The target is a bacterial HyaD/HybD family hydrogenase maturation endopeptidase.

Target sequence: MGNVLVLGLGNILLRDEGVGVRAVERLQERFDFPAEVQVLDGGTLGLDLLPYVETADRLLILDAVETDHTPGTLVRLYGDEVPAFLSIKVSPHQMGLADLLAASRLRGQFPRELVLWGVKPEIVDAGLELSPPIAAQLDALVDRAIAELARWGIHPTERPSDHPTENCPDTLGHEEGR

Starting binder: SPSEEMWKVFFRNFLKRLKVYLLNELKKAGIIPEDQEDLSDADAKAVILAPLPSDGGDIDEKDVLDLIDQ

This is the structural model for those sequences.
Amino acid sequence: MGNVLVLGLGNILLRDEGVGVRAVERLQERFDFPAEVQVLDGGTLGLDLLPYVETADRLLILDAVETDHTPGTLVRLYGDEVPAFLSIKVSPHQMGLADLLAASRLRGQFPRELVLWGVKPEIVDAGLELSPPIAAQLDALVDRAIAELARWGIHPTERPSDHPTENCPDTLGHEEGR
Amino acid sequence: SPSEEMWKVFFRNFLKRLKVYLLNELKKAGIIPEDQEDLSDADAKAVILAPLPSDGGDIDEKDVLDLIDQ
Repeated sequence: MGNVLVLGLGNILLRDEGVGVRAVERLQERFDFPAEVQVLDGGTLGLDLLPYVETADRLLILDAVETDHTPGTLVRLYGDEVPAFLSIKVSPHQMGLADLLAASRLRGQFPRELVLWGVKPEIVDAGLELSPPIAAQLDALVDRAIAELARWGIHPTERPSDHPTENCPDTLGHEEGR
Repeated sequence: SPSEEMWKVFFRNFLKRLKVYLLNELKKAGIIPEDQEDLSDADAKAVILAPLPSDGGDIDEKDVLDLIDQ
């Protein structure tokens, strides 16, 4: 199985434009990933991400996507749909993504699978907080990322709560059929 | 094909941005003169096609050269 990169993009200083980074933060909070999967906060780093993309066989991008749908709409782009989208709507951090994909393609190291999962932003303005409709969709975006990994045969383990207690706790002289 | 035409525009815009970036970085590093106004397409291609510390993969230099000559 080849290496998988889950890449969160966007500027967390511009409210909803940071949703991709927020999604990878949530992914890392909720799940443990197998060794072949890297979950990365890519921010707005652009071409500095090239070494990571070039070692990935499969690439999942999480980002804000400007569409004609209502804010909070989840969007999936597959393969050449990703650069096609970037040719129409480009924010400053998405110019970095465009350059990253172009460089990877020209160098012959383009991933076999490319998926972008995104959400239509409501507010792109200075601030740290997601707008309410985008915040409400954050776990749904995370769930779409997990489903995408499952399509690739990858099943991250959801992290337990504070007390990982079995249903059959140890008691004196009592065992549940070990 | 429409996908090939999209990629050609995509690459041309990328190379324009790359040439500006590389010109500035090479001046900062003292590799080229501060008063150099342009970086040639050949120099930009050489930088982008240079191998990283990797195995070098299949790079289609012909497609890159064709896009730049347009």

Every structure and outcome here is a computed prediction, and none comes from measurement.

Trial 1 makes F10I and F11E in the binder's first helix. F10 rests against target P83, L86, A98, L101 and A102, and F11 against A102, R105 and L106. Predicted binding is greatly improved, and this variant becomes the baseline. In a shifted pose, I10 keeps P83, L86 and A98, while E11 keeps the old ring's neighbours and forms a salt bridge to target R105, as does binder E4. Charge pairing and reduced bulk may both contribute.

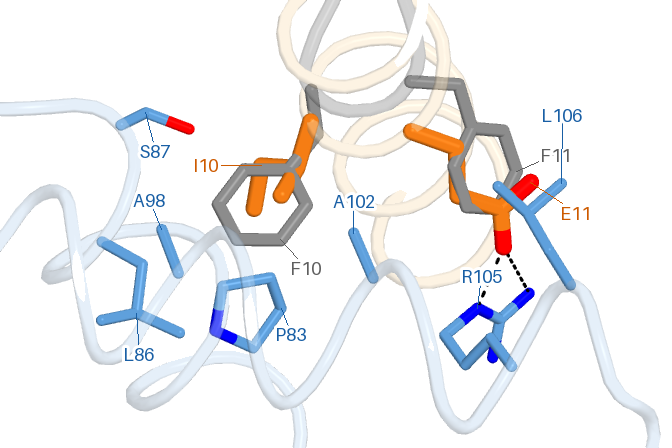
F10I and F11E near target P83, L86, A98 and R105, with old side chains gray, new ones orange and target residues blue. In every panel, a dashed line is a polar contact in that particular model; the text goes by what most predictions agree on, which may be fewer bonds.

Trial 2 combines I10R, L49I and D69E. I10 touches target P83, L86 and A98, L49 touches target R107, and D69 lies near the like charge of target D48. The variant is expected to be a much weaker binder. It has no reliable pose, but a long, charged arginine plausibly fits poorly among the nonpolar neighbours of position 10.

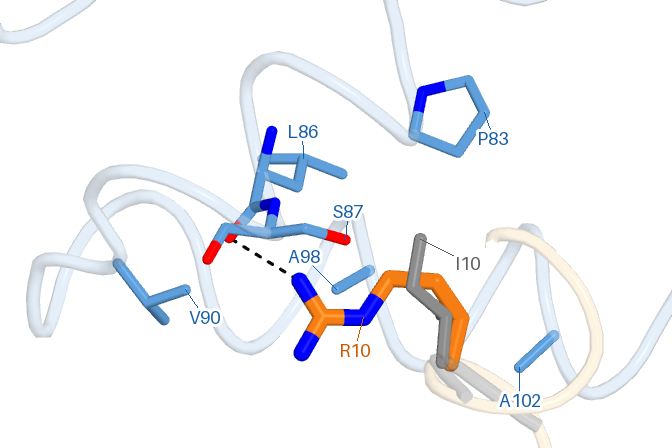
I10R with target P83, L86, S87 and A98.

Trial 3 tests P51W in the second helix, I59V in a loop and D63Y in the third helix. None of the old residues contacts the target consistently. The set is predicted to strengthen binding greatly and is carried forward. The pose shifts: W51 meets target A103 and R107, with a backbone hydrogen bond to the latter, V59 touches R107, and Y63 lies against L106 and hydrogen-bonds to R105. The new aromatic rings probably broaden the interface, though no substitution is isolated.

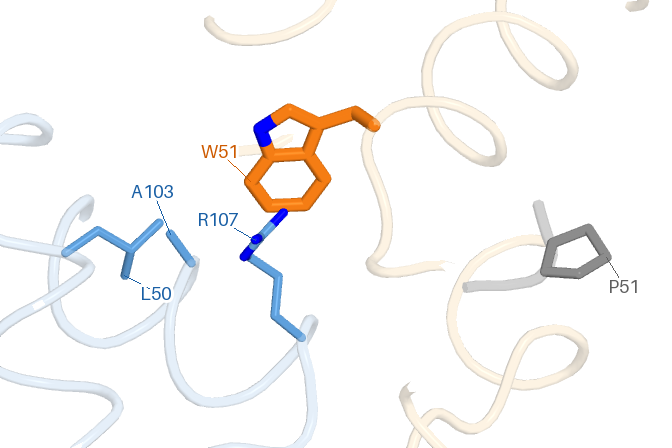
P51W with target L50, A103 and R107, the old binder overlaid on the new pose.

Trial 4 pairs S3R with L52P. S3 hydrogen-bonds to target D80, and L52 leans on target R107. Predicted binding is sharply reduced. R3 forms a salt bridge to D80, but the pose moves, P52 has no consistent contact, and binder Y63 loses target R105 and L106. Proline lacks a backbone amide hydrogen and may distort the second helix.

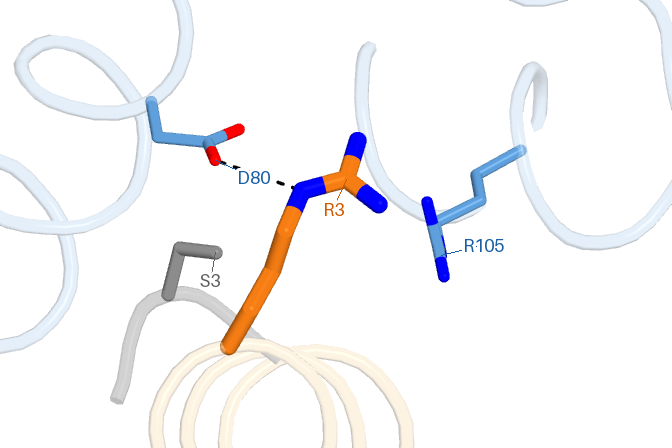
S3R with target D80 and R105.

Trial 5 makes I10E and W51F. In the baseline, I10 touches target L86 and S87, and W51 engages A103 and R107. The pair is expected to reduce affinity. E10 touches P83 and hydrogen-bonds to the S87 backbone, while F51 only grazes R107. Either a charge in nonpolar surroundings or the smaller ring could be responsible.

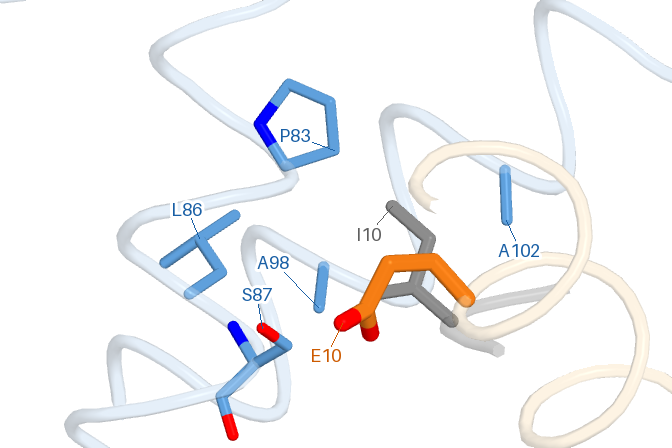
I10E with target P83, L86 and S87.

Trial 6 brings M6Y, W7S and F14R into the first helix. M6 contacts target P83 and A84; W7 contacts P83, L101, R105 and F110; and F14 contacts L47, D99, A102, A103 and L106. The combination is predicted to be very harmful. No dependable pose emerges, possibly because two broadly engaged aromatic rings disappear at once.

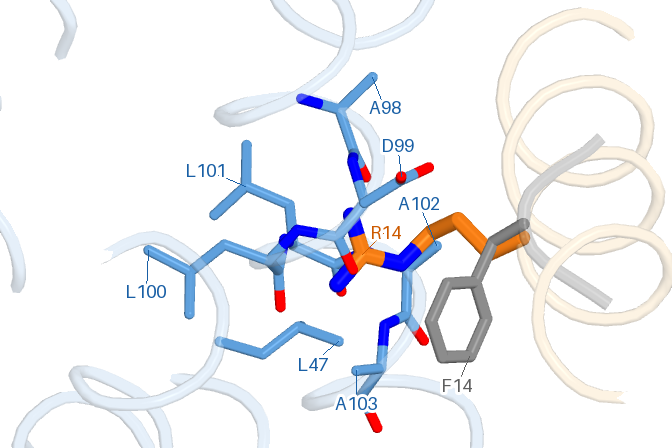
F14R with target L47, D99, A102 and A103, the variant overlaid on the earlier pose.

Trial 7 tests I10V and P53K. I10 sits against target L86 and S87, and P53, in the second helix, against R107. This variant is expected to be a stronger binder and becomes the baseline. V10 adds target A98, while K53 only brushes R107. Binder W7 gains target V82 and L86, and W51 gains target L47, although Y63 loses its hydrogen bond to R105. Either substitution might let the tryptophans settle closer.

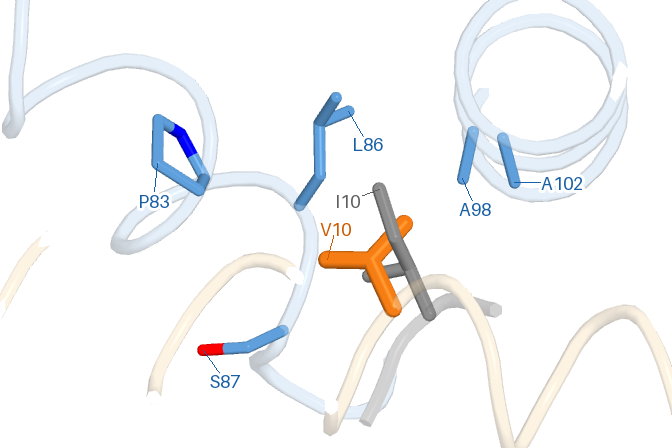
I10V with target L86, S87 and A98.

Trial 8 combines W7Y and E11Q. W7 spans target V82, P83, L86, L101, R105 and F110, while E11 touches A102 and L106 and pairs with R105. The substitutions are predicted to weaken binding markedly. Y7 hydrogen-bonds to R105 but otherwise keeps only P83, and Q11 keeps only L106. Binder E4 also loses its salt bridge. Less aromatic surface and lost charge pairing probably both matter.

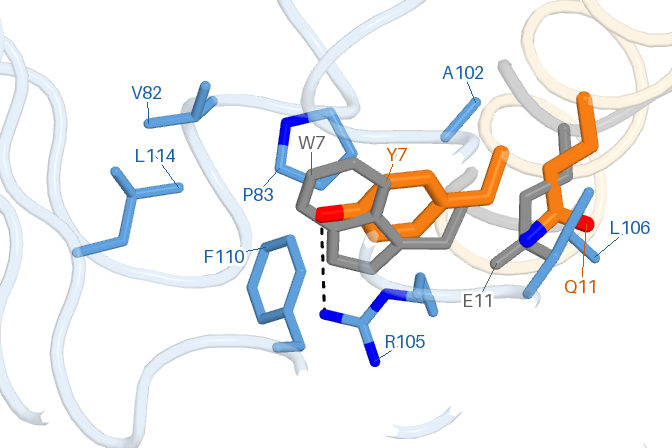
W7Y and E11Q with target V82, P83, R105, L106 and F110.

Trial 9 makes F14K and D58T. F14 covers target D99, A102, A103 and L106, and the loop residue D58 shares a backbone-to-backbone hydrogen bond with R107. A large reduction in affinity is expected. The pose is too uncertain to read, but lysine may be a poor replacement for a flat hydrophobic ring, even with D99 nearby.

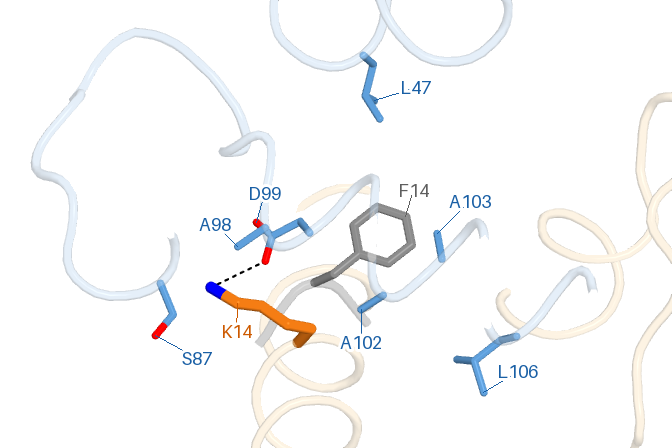
F14K with target D99, A102, A103 and L106.

Trial 10 tests K8R, V10I and D58N. K8 has no lasting contact, V10 touches target L86, S87 and A98, and D58 bonds to the R107 backbone. Predicted binding is essentially unchanged, and the baseline stays. R8 remains free, I10 adds target P83, and N58 keeps the backbone bond. Isoleucine and valine both seem acceptable at position 10, which cautions against crediting trial 7 to I10V alone.

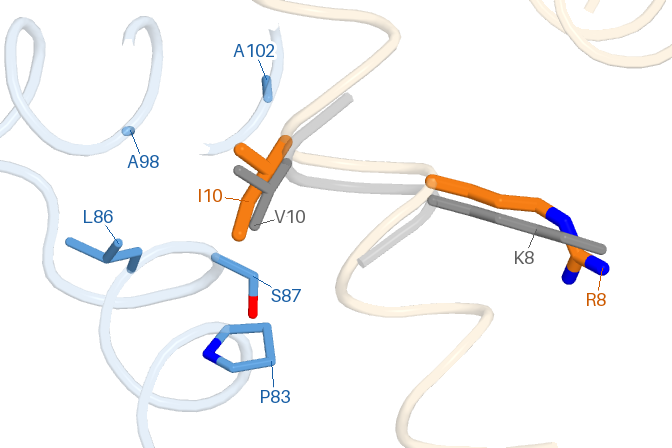
V10I and K8R with target P83, L86, S87 and A98.

Trial 11 pairs E4D with D58E. E4 forms a salt bridge to target R105, and D58 meets R107 through the backbone. The pair is predicted to be harmless, but is not kept. The shorter D4 loses its bridge, while E58 preserves the backbone bond. The position 4 bridge thus appears dispensable, perhaps because binder E11 still pairs with R105.

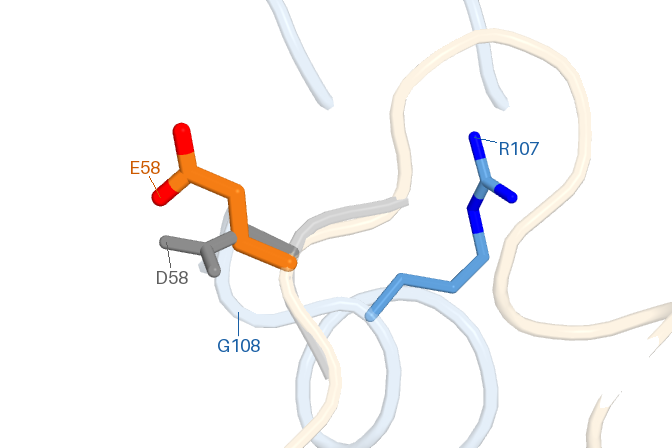
D58E with target R107 and G108.

Trial 12 makes E11V and F14N. Both old residues touch target A102 and L106; E11 also pairs with R105, and F14 reaches D99 and A103. The variant is expected to be a far weaker binder. V11 keeps A102 and L106 but loses R105, and N14 touches A102 and hydrogen-bonds to D99. That bond apparently cannot offset losing both a ring and a salt bridge.

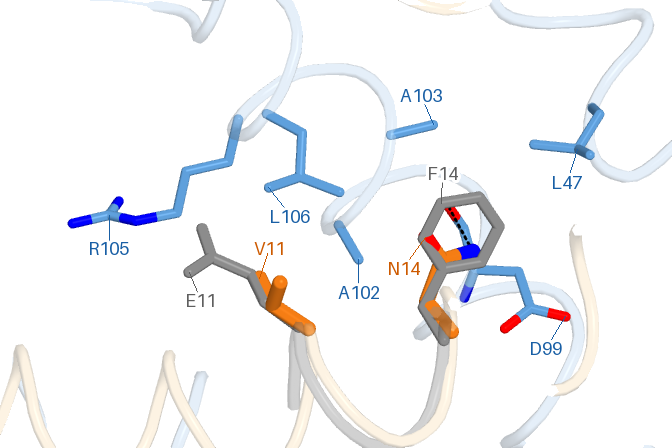
F14N and E11V with target D99, A102, R105 and L106.

Trial 13 combines V10E and V20K in the first helix. V10 lies against target L86, S87 and A98, while V20 has no regular partner on the target. Predicted binding is reduced. E10 trades those contacts for a salt bridge to target K89, K20 stays unengaged, and binder W7 loses target V82 and L86. As in trial 5, a polar interaction at position 10 seems a poor exchange for nonpolar packing.

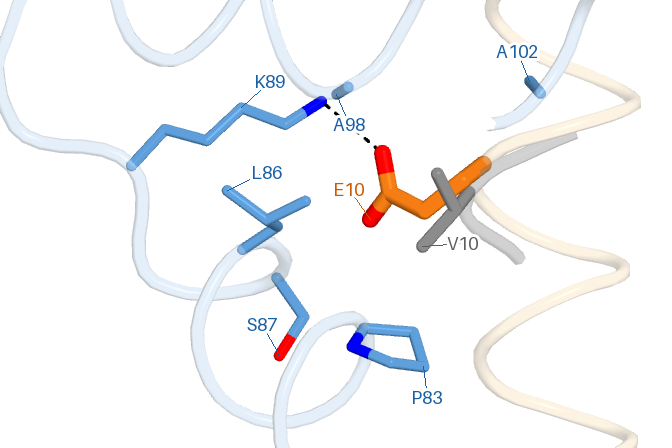
V10E with target L86, S87, K89 and A98.

Trial 14 tests E11W, L15M and K53E. E11 engages target A102, R105 and L106, L15 touches L106, and K53 skims R107. Together they are predicted to weaken binding substantially. W11 keeps the same neighbours and hydrogen-bonds to the A102 backbone, but both salt bridges to R105 vanish. M15 and E53 make only glancing contact. Lost charge pairing and looser cover of L106 are plausible causes.

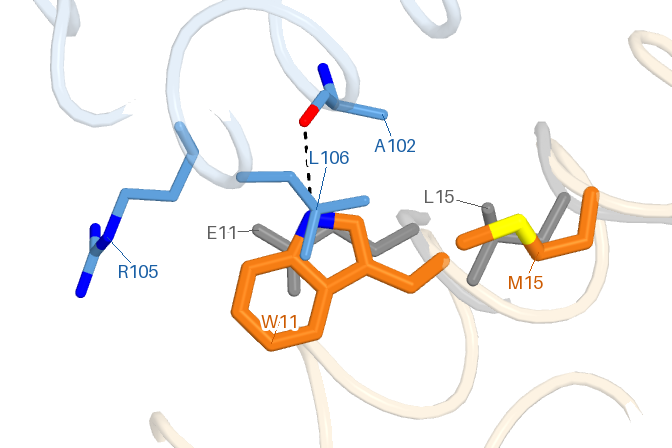
E11W and L15M with target A102, R105 and L106.

Trial 15 makes M6T and Q36I. M6 rests on target P83 and A84, and the loop residue Q36 has no persistent contact. Affinity is expected to stay about the same, so the baseline holds. T6 keeps both neighbours and I36 remains unengaged, which suggests that position 6 does not need methionine's length.

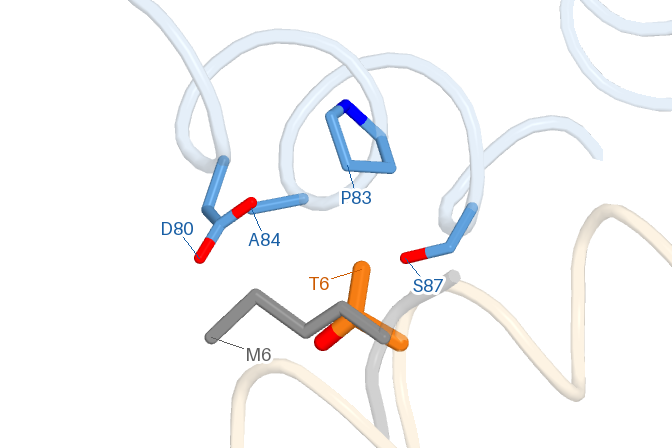
M6T with target D80, P83 and A84.

Trial 16 pairs L15V with L52W. Both leucines touch target L106, and L52 also contacts R107 and makes a backbone hydrogen bond to it. The pair is predicted to be strongly harmful. V15 scarcely reaches L106. W52 keeps both neighbours, but binder positions 52, 54 and 58 lose their backbone bonds to R107. Although binder D55 gains a salt bridge there, the bulky ring may disturb the backbone's fit, and the shorter valine may add to the cost.

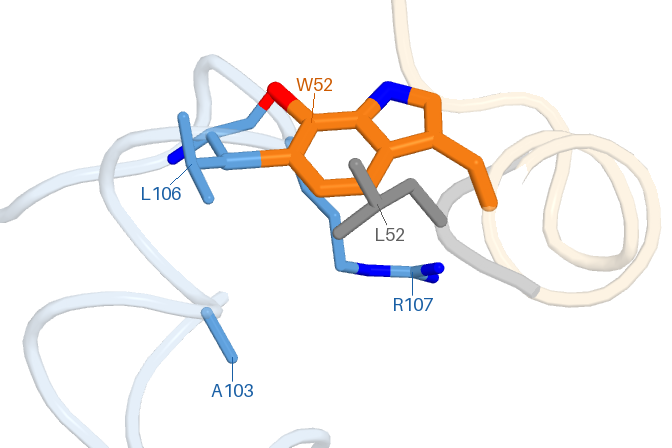
L52W with target A103, L106 and R107.

Trial 17 combines M6I and D58N. M6 touches target P83 and A84, and D58 bonds to the R107 backbone. Predicted binding is about unchanged, and neither substitution is carried forward. Both new residues preserve those contacts. A bond between backbones probably asks little of the side chain at position 58.

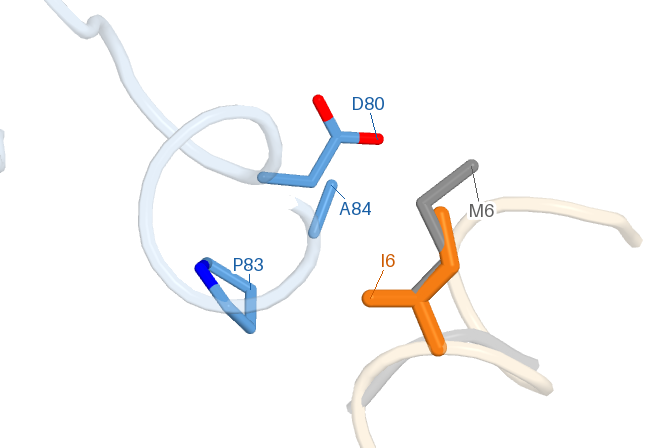
M6I with target D80, P83 and A84.

Trial 18 makes E11I, L52E and D58E. E11 pairs with target R105 and touches A102 and L106, L52 lies against L106 and R107, and D58 bonds to the R107 backbone. The set is expected to reduce affinity greatly. I11 loses the salt bridge and L106, E52 disengages, and E58 hardly reaches R107. Binder F14 also loses L106. Since D58E is tolerated in trial 11, the other substitutions are the likelier causes.

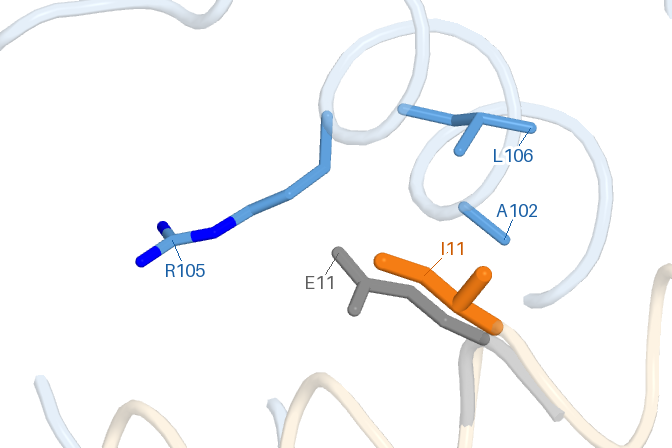
E11I with target A102, R105 and L106.

The best design overall is the baseline from trial 7, carrying F10V, F11E, P51W, P53K, I59V and D63Y. It is expected to be a much stronger binder than the start, and its interface is modelled with confidence.

Final binder: SPSEEMWKVVERNFLKRLKVYLLNELKKAGIIPEDQEDLSDADAKAVILAWLKSDGGDVDEKYVLDLIDQ

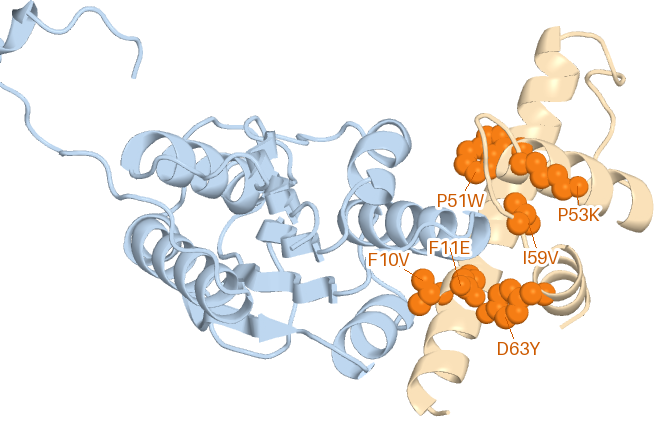
The whole final complex, with the target pale blue, the binder pale orange and side chains that differ from the start as orange spheres.

The predictions favor a binder whose first helix lays W7 across the target's P83, L86 and F110 region and F14 over A102, A103 and L106. Between them, position 10 does best with compact, nonpolar valine or isoleucine, and position 11 with a glutamate that pairs with target R105. Further along, they favor W51 against target L47 and A103, binder L15, L52 and Y63 around target L106, and a backbone that hydrogen-bonds to target R107 from positions 52, 54 and 58.

Binder positions 4, 6, 8 and 58 appear to tolerate modest changes. The predictions disfavor charge at position 10, smaller or more polar replacements for W7 and F14, loss of the acid at 11, and proline, tryptophan or glutamate at 52. Because every trial changes several residues, each of these preferences remains an inference.